# Reshaping a nanobody against an Azospirillaceae inclusion body protein

The target, an inclusion body protein from Azospirillaceae or possibly one domain of it: MSTIDIDVVIDTQAVQGLALNPNNSSSNPLPIGHNYAYMITQPKYTISGQATGDLTIRAQEDDVVRWWTVSLYADQRVYAIVYNITKIYSTDPTVITDFIYSTHAQSIPIPNAGNFTQYTMKNEDVSYIQANVEATGSESYGVSFYLVQINADGSNSVVGYYNWDPKITVNN

The starting binder, a nanobody: QVQLQESGGGLVQAGGSLRLSCAASGSIDDDGFVTWYRQAPGKQREWVATMRRYGELFYASSVEGRFTLSRDNAKNTVYLQMNSLKPEDTAVYYCNLDKDGEEYWGQGTQVTVSS

Here is the predicted structure of the unmutated complex.
């Protein structure tokens, strides 16, 4: 049993350029294509599609897959939050199941201003979504995320809700 | 390397119909993700309809029941049948293809609905 971590890097600037559907909400996200996110994992788990929206992993039954979001841009006024990973096509085999949405506190080292050879520990909340690999096969699953804008006055607002359908293929 | 060409726009009276075509120079039926957008003057581009994997169809609520996506695999063409047209459907309509990690846009076709 292995734990396979997938970094979901979202191109928040490109996503912001998209016009929203009417009544855009967490239950009615804008369907988007596969060129707005980059899904990255270790080479040993990659069959194809490394750093694309259609990553194909090499896994075995009883493996755990975890998705977490990192920003493509260091100077952040817009953050992406993946809020849902689901089965969407009944005609696909059920490859991943038992989704768990996790948020937990973690103490992480942050480099000191003016001297990056030293660090200070900071408590941060970290989050991910995980699933179990139940079977071999290929499944197109849904990934839903939203963008939060940090405004110049320190307030924040939701920009929009978005969804795409990457593919996972689990070979023996 | 895929080129898209929209056609079928024009002037039509309210309540009328038009059929838009999006012809691709290559195959669009594998993992192709085809979307129609529209943009009225002075407005942001609006999502209209999407064909996802396996031919699954999604429509904006403003067009559901009036617009229908379909495709002809032999011609590598996706169609948007627009019925019961309203003046608020007036816009330039754009076809977008997302395939093999690449995104392709057509040049757009004008639809004008008079009352």
């Amino acid at each position: 049993m292995s734990t396979i971590d997938i970094d979901v890097v979202i191109d928040t600037q490109a996503v912001q350029g998209l016009a929203l559907n009417p009544n855009n909400s967490s239950s009615n996200p804008l369907p988007i294509g596969h060129n707005y996110a980059y899904m990255i994992t270790q080479p040993k788990y990659t069959i194809s599609g490394q750093a694309t929206g259609d990553l194909t992993i090499r896994a075995q039954e009883d493996d755990v897959v975890r998705w977490w979001t990192v920003s493509l841009y260091a100077d952040q006024r817009v953050y992406a939050i993946v809020y849902n990973i689901t089965k969407i096509y009944s005609t696909d085999p059920t490859v991943i199941t038992d989704f768990i949405y996790s948020t937990h506190a973690q103490s992480i080292p942050i480099p000191n201003a003016g001297n990056f050879t030293q660090y200070t520990m900071k408590n941060e909340d970290v989050s991910y979504i995980q699933a179990n690999v139940e079977a071999t096969g290929s499944e197109s699953y849904g990934v839903s995320f939203y963008l939060v804008q940090i405004n110049a006055d320190g307030s924040n607002s939701v920009v929009g809700y978005y969804n795409w359908d990457p593919k996972i293929t689990v070979n023996n | 390397q895929v080129q898209l060409q929209e056609s079928g726009g024009g002037l039509v009276q309210a309540g009328g119909s038009l059929r838009l075509s999006c012809a691709a120079s290559g195959s669009i039926d594998d993992d192709g993700f085809v979307t129609w957008y529209r943009q009225a003057p002075g407005k942001q581009r609006e999502w209209v309809a999407t064909m996802r994997r396996y031919g699954e169809l999604f429509y904006a609520s403003s067009v559901e029941g009036r617009f229908t996506l379909s495709r002809d695999n032999a011609k590598n063409t996706v169609y948007l049948q627009m019925n019961s047209l309203k003046p608020e459907d007036t816009a330039v309509y754009y076809c977008n293809l997302d395939k093999d990690g690449e995104e392709y846009w057509g040049q757009g076709t004008q639809v004008t609905v008079s009352s």

The site combined the target's loop from Leu30 to Tyr36 with a patch around Tyr89, Asp92 and Asn163 to Lys167. The binder's CDR1 and CDR3 lay against the loop, while CDR2 faced the patch. Residues are numbered sequentially along each chain, without an antibody numbering scheme.

All structures and binding effects described here were computed, and none was measured. Each step modified the incumbent, the best design so far, and was judged against it.

## Step 1: Positions 33 and 54

Isoleucine in place of Phe33 in CDR1, with phenylalanine in place of Tyr54 in CDR2, was expected to reduce affinity. Phe33 had rested on target residues Pro31 to His34, while Tyr54 had packed against the target's Tyr89 and Asp92 and hydrogen-bonded to the latter. Phenylalanine lacks the hydroxyl for that bond, but with no reliable pose, neither replacement could be singled out. Both were discarded.

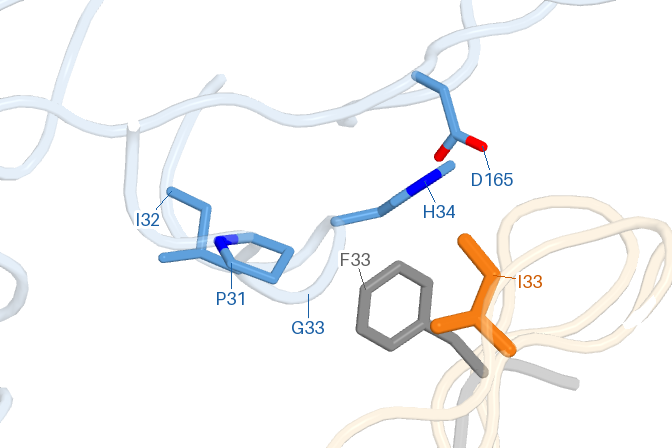
Isoleucine in place of Phe33 near target Pro31 to His34, with the old side chain gray, the new one orange and target residues blue. Throughout, dashed lines are the polar contacts of just the one model drawn; the description keeps to bonds found in a majority of the models.

## Step 2: Position 52

Lysine in place of Arg52 in CDR2 was expected to hurt, and the incumbent stayed. Arginine had hydrogen-bonded to the target's Tyr89 and Asn163; the variant could not be placed with confidence. Lysine keeps the charge, so the loss probably concerned arginine's branched guanidinium group, which can serve several partners at once.

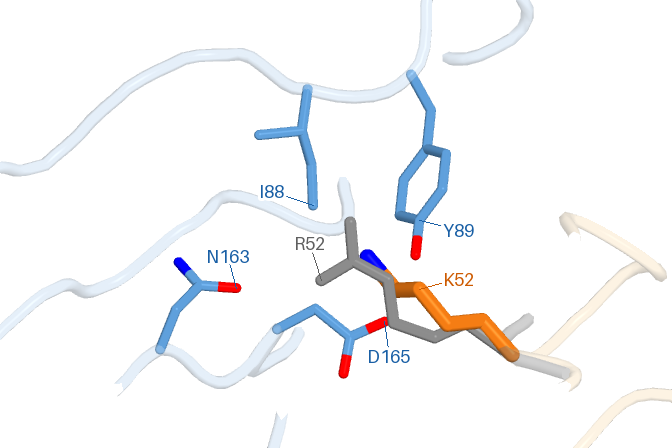
Lysine in place of Arg52, laid onto the earlier design's pose, near target Ile88, Tyr89, Asn163 and Asp165.

## Step 3: Position 103

Aspartate in place of Glu103 in CDR3 was expected to enhance affinity and was carried forward. Glutamate had grazed the target's Asn35 and Tyr36, and the shorter acid grazed only Asn35. Elsewhere, binder Trp47 and Thr50 gained packing on target Pro22 and Pro31 respectively, while binder Phe33 and Asp98 lost packing on target His34. These scattered shifts offered no clear explanation.

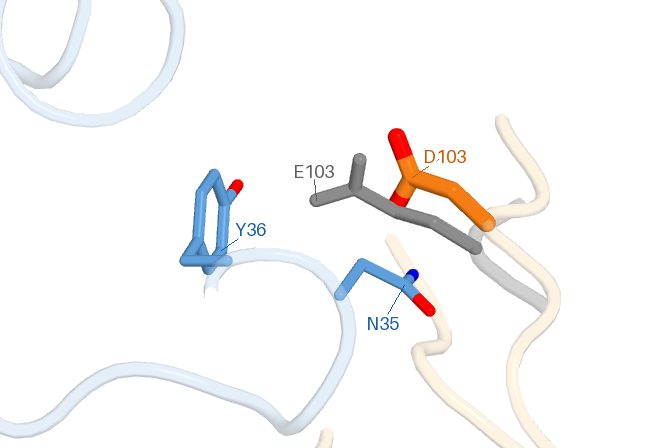
Aspartate in place of Glu103 beside target Asn35 and Tyr36.

## Step 4: Position 99

Threonine in place of Lys99 in CDR3 was expected to leave affinity about the same and was not kept. Lysine had made no lasting contact, and threonine only brushed the target's Asn35. Although binder Arg53 lost packing on target Asp165, the charge at this peripheral position seemed to matter little.

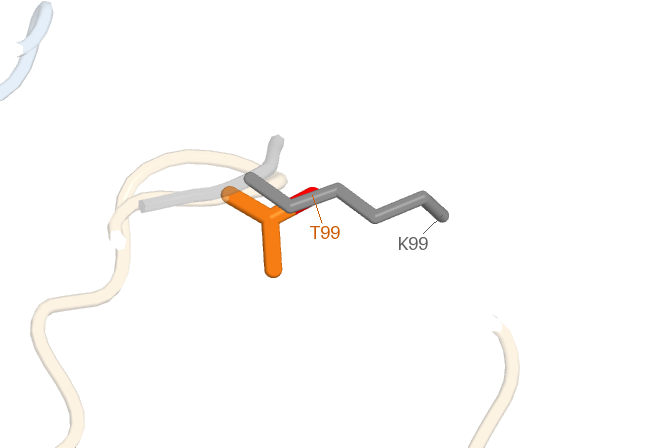
Threonine in place of Lys99, with no target residue close enough to be drawn.

## Step 5: Position 52

Lysine in place of Arg52, now on the Asp103 background, was expected to reduce affinity sharply. Here arginine had packed on target Ile88 as well as bonding to Tyr89 and Asn163. Lysine again gave no dependable pose, reinforcing the inference that positive charge alone was insufficient. Arg52 remained.

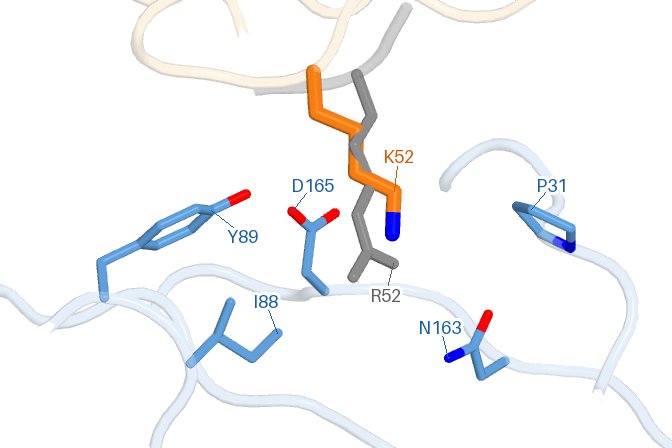
Lysine in place of Arg52 among target Pro31, Ile88, Tyr89, Asn163 and Asp165.

## Step 6: Position 98

Glutamate in place of Asp98 in CDR3 was expected to help, and this design became the incumbent. Aspartate had packed on target Gly33 and Asn35, hydrogen-bonding to Asn35 and the His34 backbone. Glutamate instead packed on Asn35 and Tyr36 and bonded to Tyr36, a partner its extra methylene probably brought within reach.

CDR2 shifted too: Arg52 gained packing on target Asp165 as Arg53 lost it, and Glu56 gained a hydrogen bond to target Tyr89.

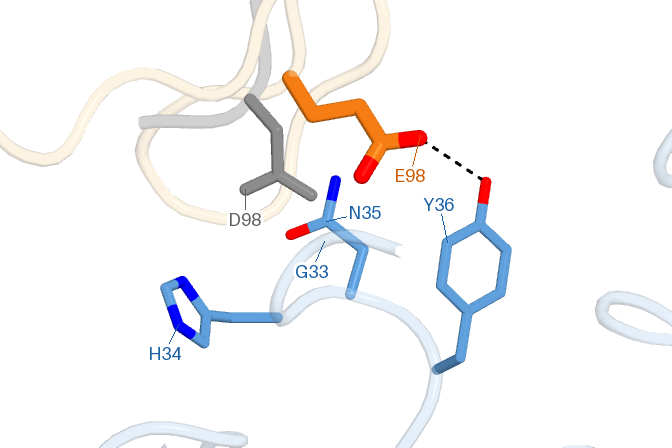
Glutamate in place of Asp98 along target Gly33, His34, Asn35 and Tyr36.

## Step 7: Position 54

Alanine in place of Tyr54 was expected to hurt badly and was dropped. The methyl group still touched target Tyr89, but both the packing and the hydrogen bond with target Asp92 disappeared. Binder Arg53 regained packing on target Asp165, evidently without compensating. Leaving Asp92 without a partner was a plausible cause.

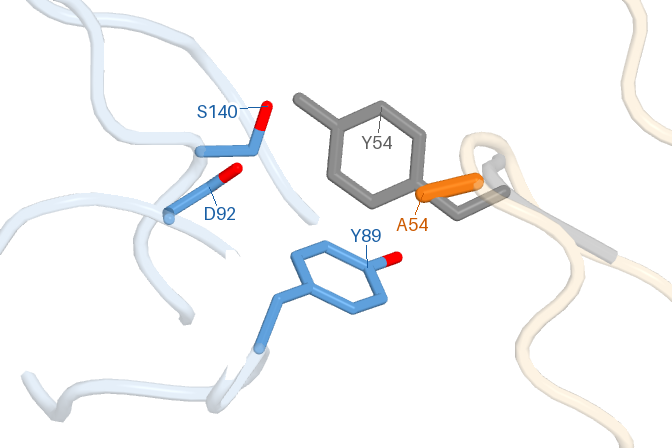
Alanine in place of Tyr54 near target Tyr89, Asp92 and Ser140.

## Step 8: Positions 33 and 99

Threonine in place of both Phe33 and Lys99 was expected to enhance affinity, and both replacements were retained. Phenylalanine had covered target Pro31, Ile32 and Gly33, whereas threonine touched only Gly33. Position 99 brushed target Asn35 before and after.

Since Thr99 alone had been neutral, Thr33 was the likelier contributor, although that test had used an earlier incumbent. A small polar residue may have fitted the loop more easily, but the reduced contact did not itself explain the gain.

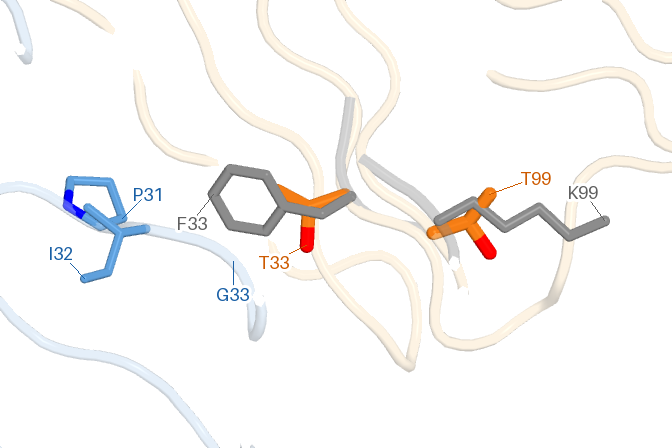
Threonines in place of Phe33 and Lys99, shown with target Pro31, Ile32 and Gly33.

## Step 9: Positions 52 and 54

With tyrosine in place of Arg52 and glutamine in place of Tyr54, affinity was expected to fall steeply. Arg52 had been packing on target Pro31 and Asp165 and bonding to the Ile32 backbone and to both backbone and side chain of Asn163. Tyr54 had held target Tyr89 and Asp92. No trustworthy pose emerged, and either loss might have been responsible. The incumbent stood.

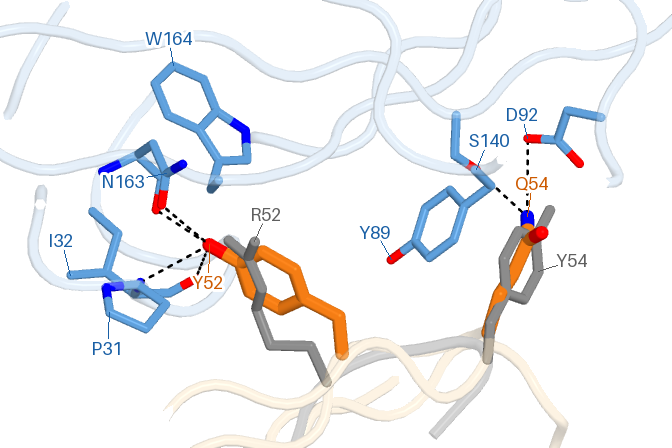
Tyrosine in place of Arg52 and glutamine in place of Tyr54 near target Ile32, Tyr89, Asp92 and Asn163.

## Step 10: Positions 54 and 102

Asparagine in place of Tyr54, with glutamine in place of Glu102 in CDR3, was expected to reduce affinity greatly, so neither was kept. Asparagine only skimmed target Tyr89 and Ser140 and missed Asp92. Position 102 preserved its backbone hydrogen bond to target Asn35. New bonds from binder Arg53 to target His34 and binder Glu98 to the target's Gly33 backbone did not make up the difference. The resemblance to step 7 suggested position 54 as the cause, without isolating it.

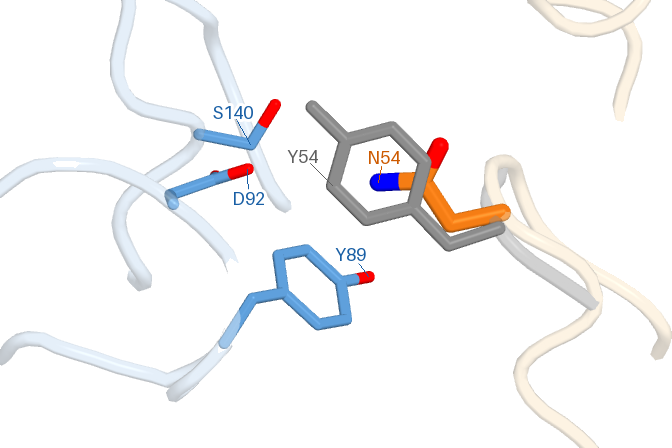
Asparagine in place of Tyr54 near target Tyr89, Asp92 and Ser140.

## Step 11: Position 53

Histidine in place of Arg53 in CDR2 was expected to hurt severely and was rejected. Arginine had formed a salt bridge with the target's Asp54, packed on its Tyr89 and Asp165, and bonded to Ser140 and the Asp165 backbone, despite the like charge of nearby Lys167. Histidine, shorter and mostly neutral, probably could not sustain this network, and its pose was unresolved.

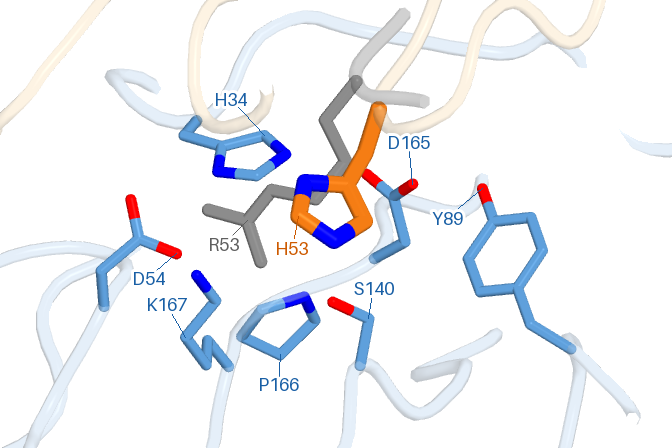
Histidine in place of Arg53 facing target Asp54, Tyr89, Ser140, Asp165 and Lys167.

## Step 12: Positions 53 and 102

A large reduction in affinity was expected from asparagine in place of Arg53 together with threonine in place of Glu102. The pair removed the charge bridging to target Asp54 and put a branched side chain where the binder's backbone had bonded to target Asn35. The complex could not be modelled reliably, and the incumbent was unchanged.

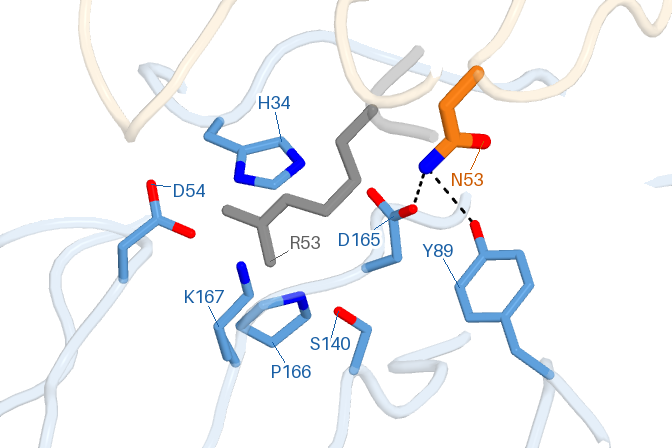
Asparagine in place of Arg53 near target His34, Asp54, Ser140 and Asp165.

## Step 13: Position 53

Asparagine in place of Arg53, on its own, was expected to hurt greatly, again leaving no credible pose. This replacement was therefore enough for a loss like that of step 12. An amide can donate hydrogen bonds, but presumably lacked the reach and charge for the target's Asp54 and Asp165. Arg53 stayed.

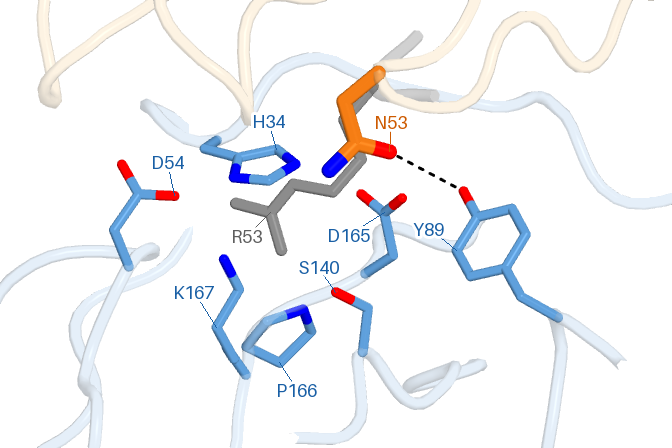
The lone replacement of Arg53 by asparagine near target Asp54, Tyr89, Ser140 and Asp165.

## Step 14: Positions 33 and 52

Phenylalanine in place of Thr33, with tryptophan in place of Arg52, was expected to reduce affinity substantially. Phenylalanine touched target Gly33 and His34. Tryptophan packed broadly on target Pro31, Ile88 and Asn163 to Asp165 and kept the Ile32 backbone bond, but lost the bonds to Asn163. Binder Glu56 also ceased to crowd the like-charged target Asp165. Added bulk apparently could not substitute for polar bonds, although restoring Phe33 may have contributed. Both replacements were abandoned.

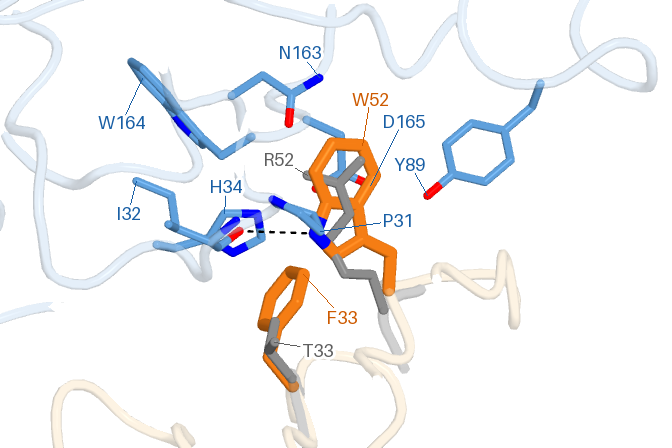
Tryptophan in place of Arg52 and phenylalanine in place of Thr33 near target Pro31, Ile32, His34 and Asn163 to Asp165.

## Step 15: Positions 53 and 58

Lysine in place of Arg53, with tyrosine in place of Phe58 in CDR2, was expected to hurt considerably and was set aside. Lysine preserved the charge facing target Asp54 but offered fewer hydrogen-bonding directions. Tyrosine added a hydroxyl to a ring that had packed on target Pro31. The pose was too uncertain to separate their effects.

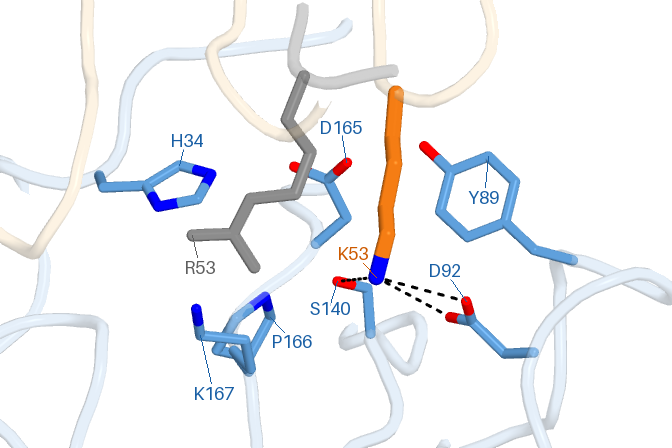
Lysine in place of Arg53 near target His34, Tyr89, Ser140 and Asp165.

## Step 16: Positions 54 and 56

Proline in place of Tyr54, with arginine in place of Glu56 in CDR2, was expected to enhance affinity, giving a new incumbent. Proline made no persistent contact. Glutamate had packed on and bonded to target Tyr89 while lying near the like-charged Asp165. Arginine kept the packing, bonded to target Thr91 and formed a salt bridge with Asp92.

Binder Arg52 gained packing on target His34 and a bond to Tyr89, and binder Arg53 bonded to His34, while binder Thr50 left target Pro31. Arg56 seemed to have taken over Asp92 from Tyr54, which would explain why tyrosine was now dispensable, though proline may also have shaped the loop.

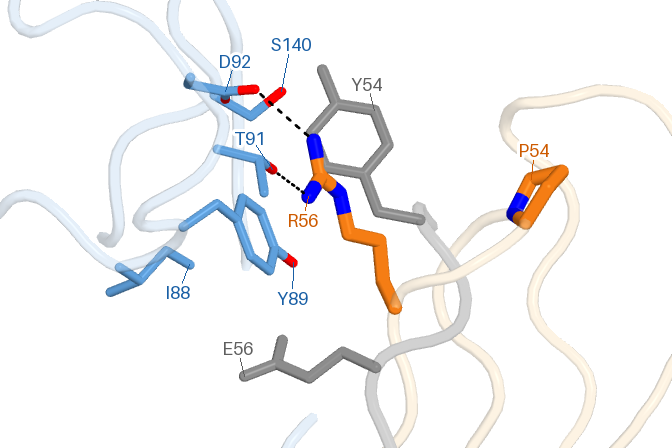
Arginine in place of Glu56 and proline in place of Tyr54 near target Tyr89, Thr91 and Asp92.

## Step 17: Position 56

Serine in place of Arg56 was expected to reduce affinity, and arginine was retained. Serine packed on and bonded to target Tyr89 but reached neither Thr91 nor Asp92. Binder Arg52 lost packing on target Pro31 and its Tyr89 bond, while binder Arg53 traded its bond to target His34 for one to Ser140. This single replacement supported a contribution from Arg56 itself, probably through its reach and charge.

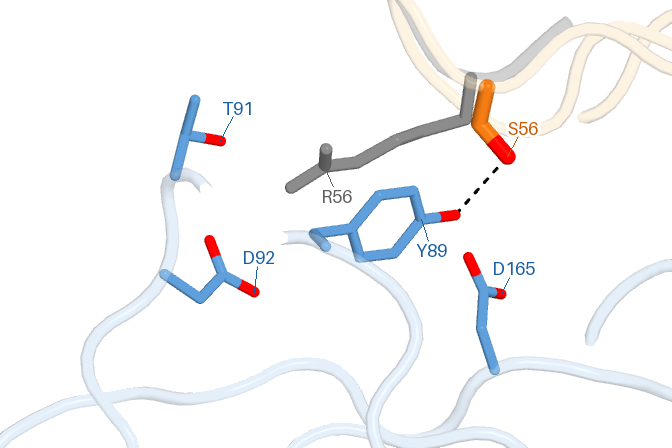
Serine in place of Arg56 near target Tyr89, Thr91, Asp92 and Asp165.

## What the target favored

The best design came from step 16, carrying Thr33, Pro54, Arg56, Glu98, Thr99 and Asp103. Its interface was modelled with confidence, and it was expected to bind far more strongly than the starting nanobody.

Its sequence: QVQLQESGGGLVQAGGSLRLSCAASGSIDDDGTVTWYRQAPGKQREWVATMRRPGRLFYASSVEGRFTLSRDNAKNTVYLQMNSLKPEDTAVYYCNLETDGEDYWGQGTQVTVSS

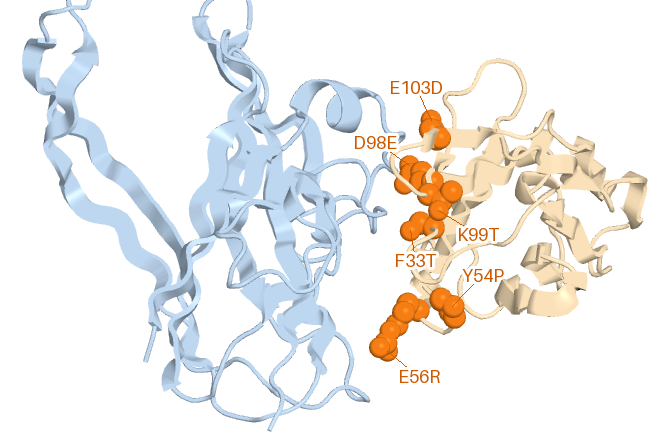
The whole final complex, with the target pale blue, the binder pale orange and side chains that differ from the start as orange spheres.

The predictions favored three CDR2 arginines against an acidic, polar surface. Arg52 bonded to the target's Ile32 backbone, Tyr89 and Asn163 and paired with Asp165. Arg53 bridged the target's Asp54 and Asp165, and Arg56 engaged its Thr91 and Asp92.

Along the target's loop, they favored a small threonine at binder position 33, a glutamate at 98 long enough to reach target Tyr36, and, for unclear reasons, aspartate at 103. Binder Trp47 and Phe58 supplied aromatic packing on target Pro31, although neither was tested alone.

The predictions argued against exchanging Arg52 or Arg53, as every design that did so fared worse, even with lysine. They also disfavored shortening Arg56 to serine, or removing Tyr54 without giving the target's Asp92 another partner.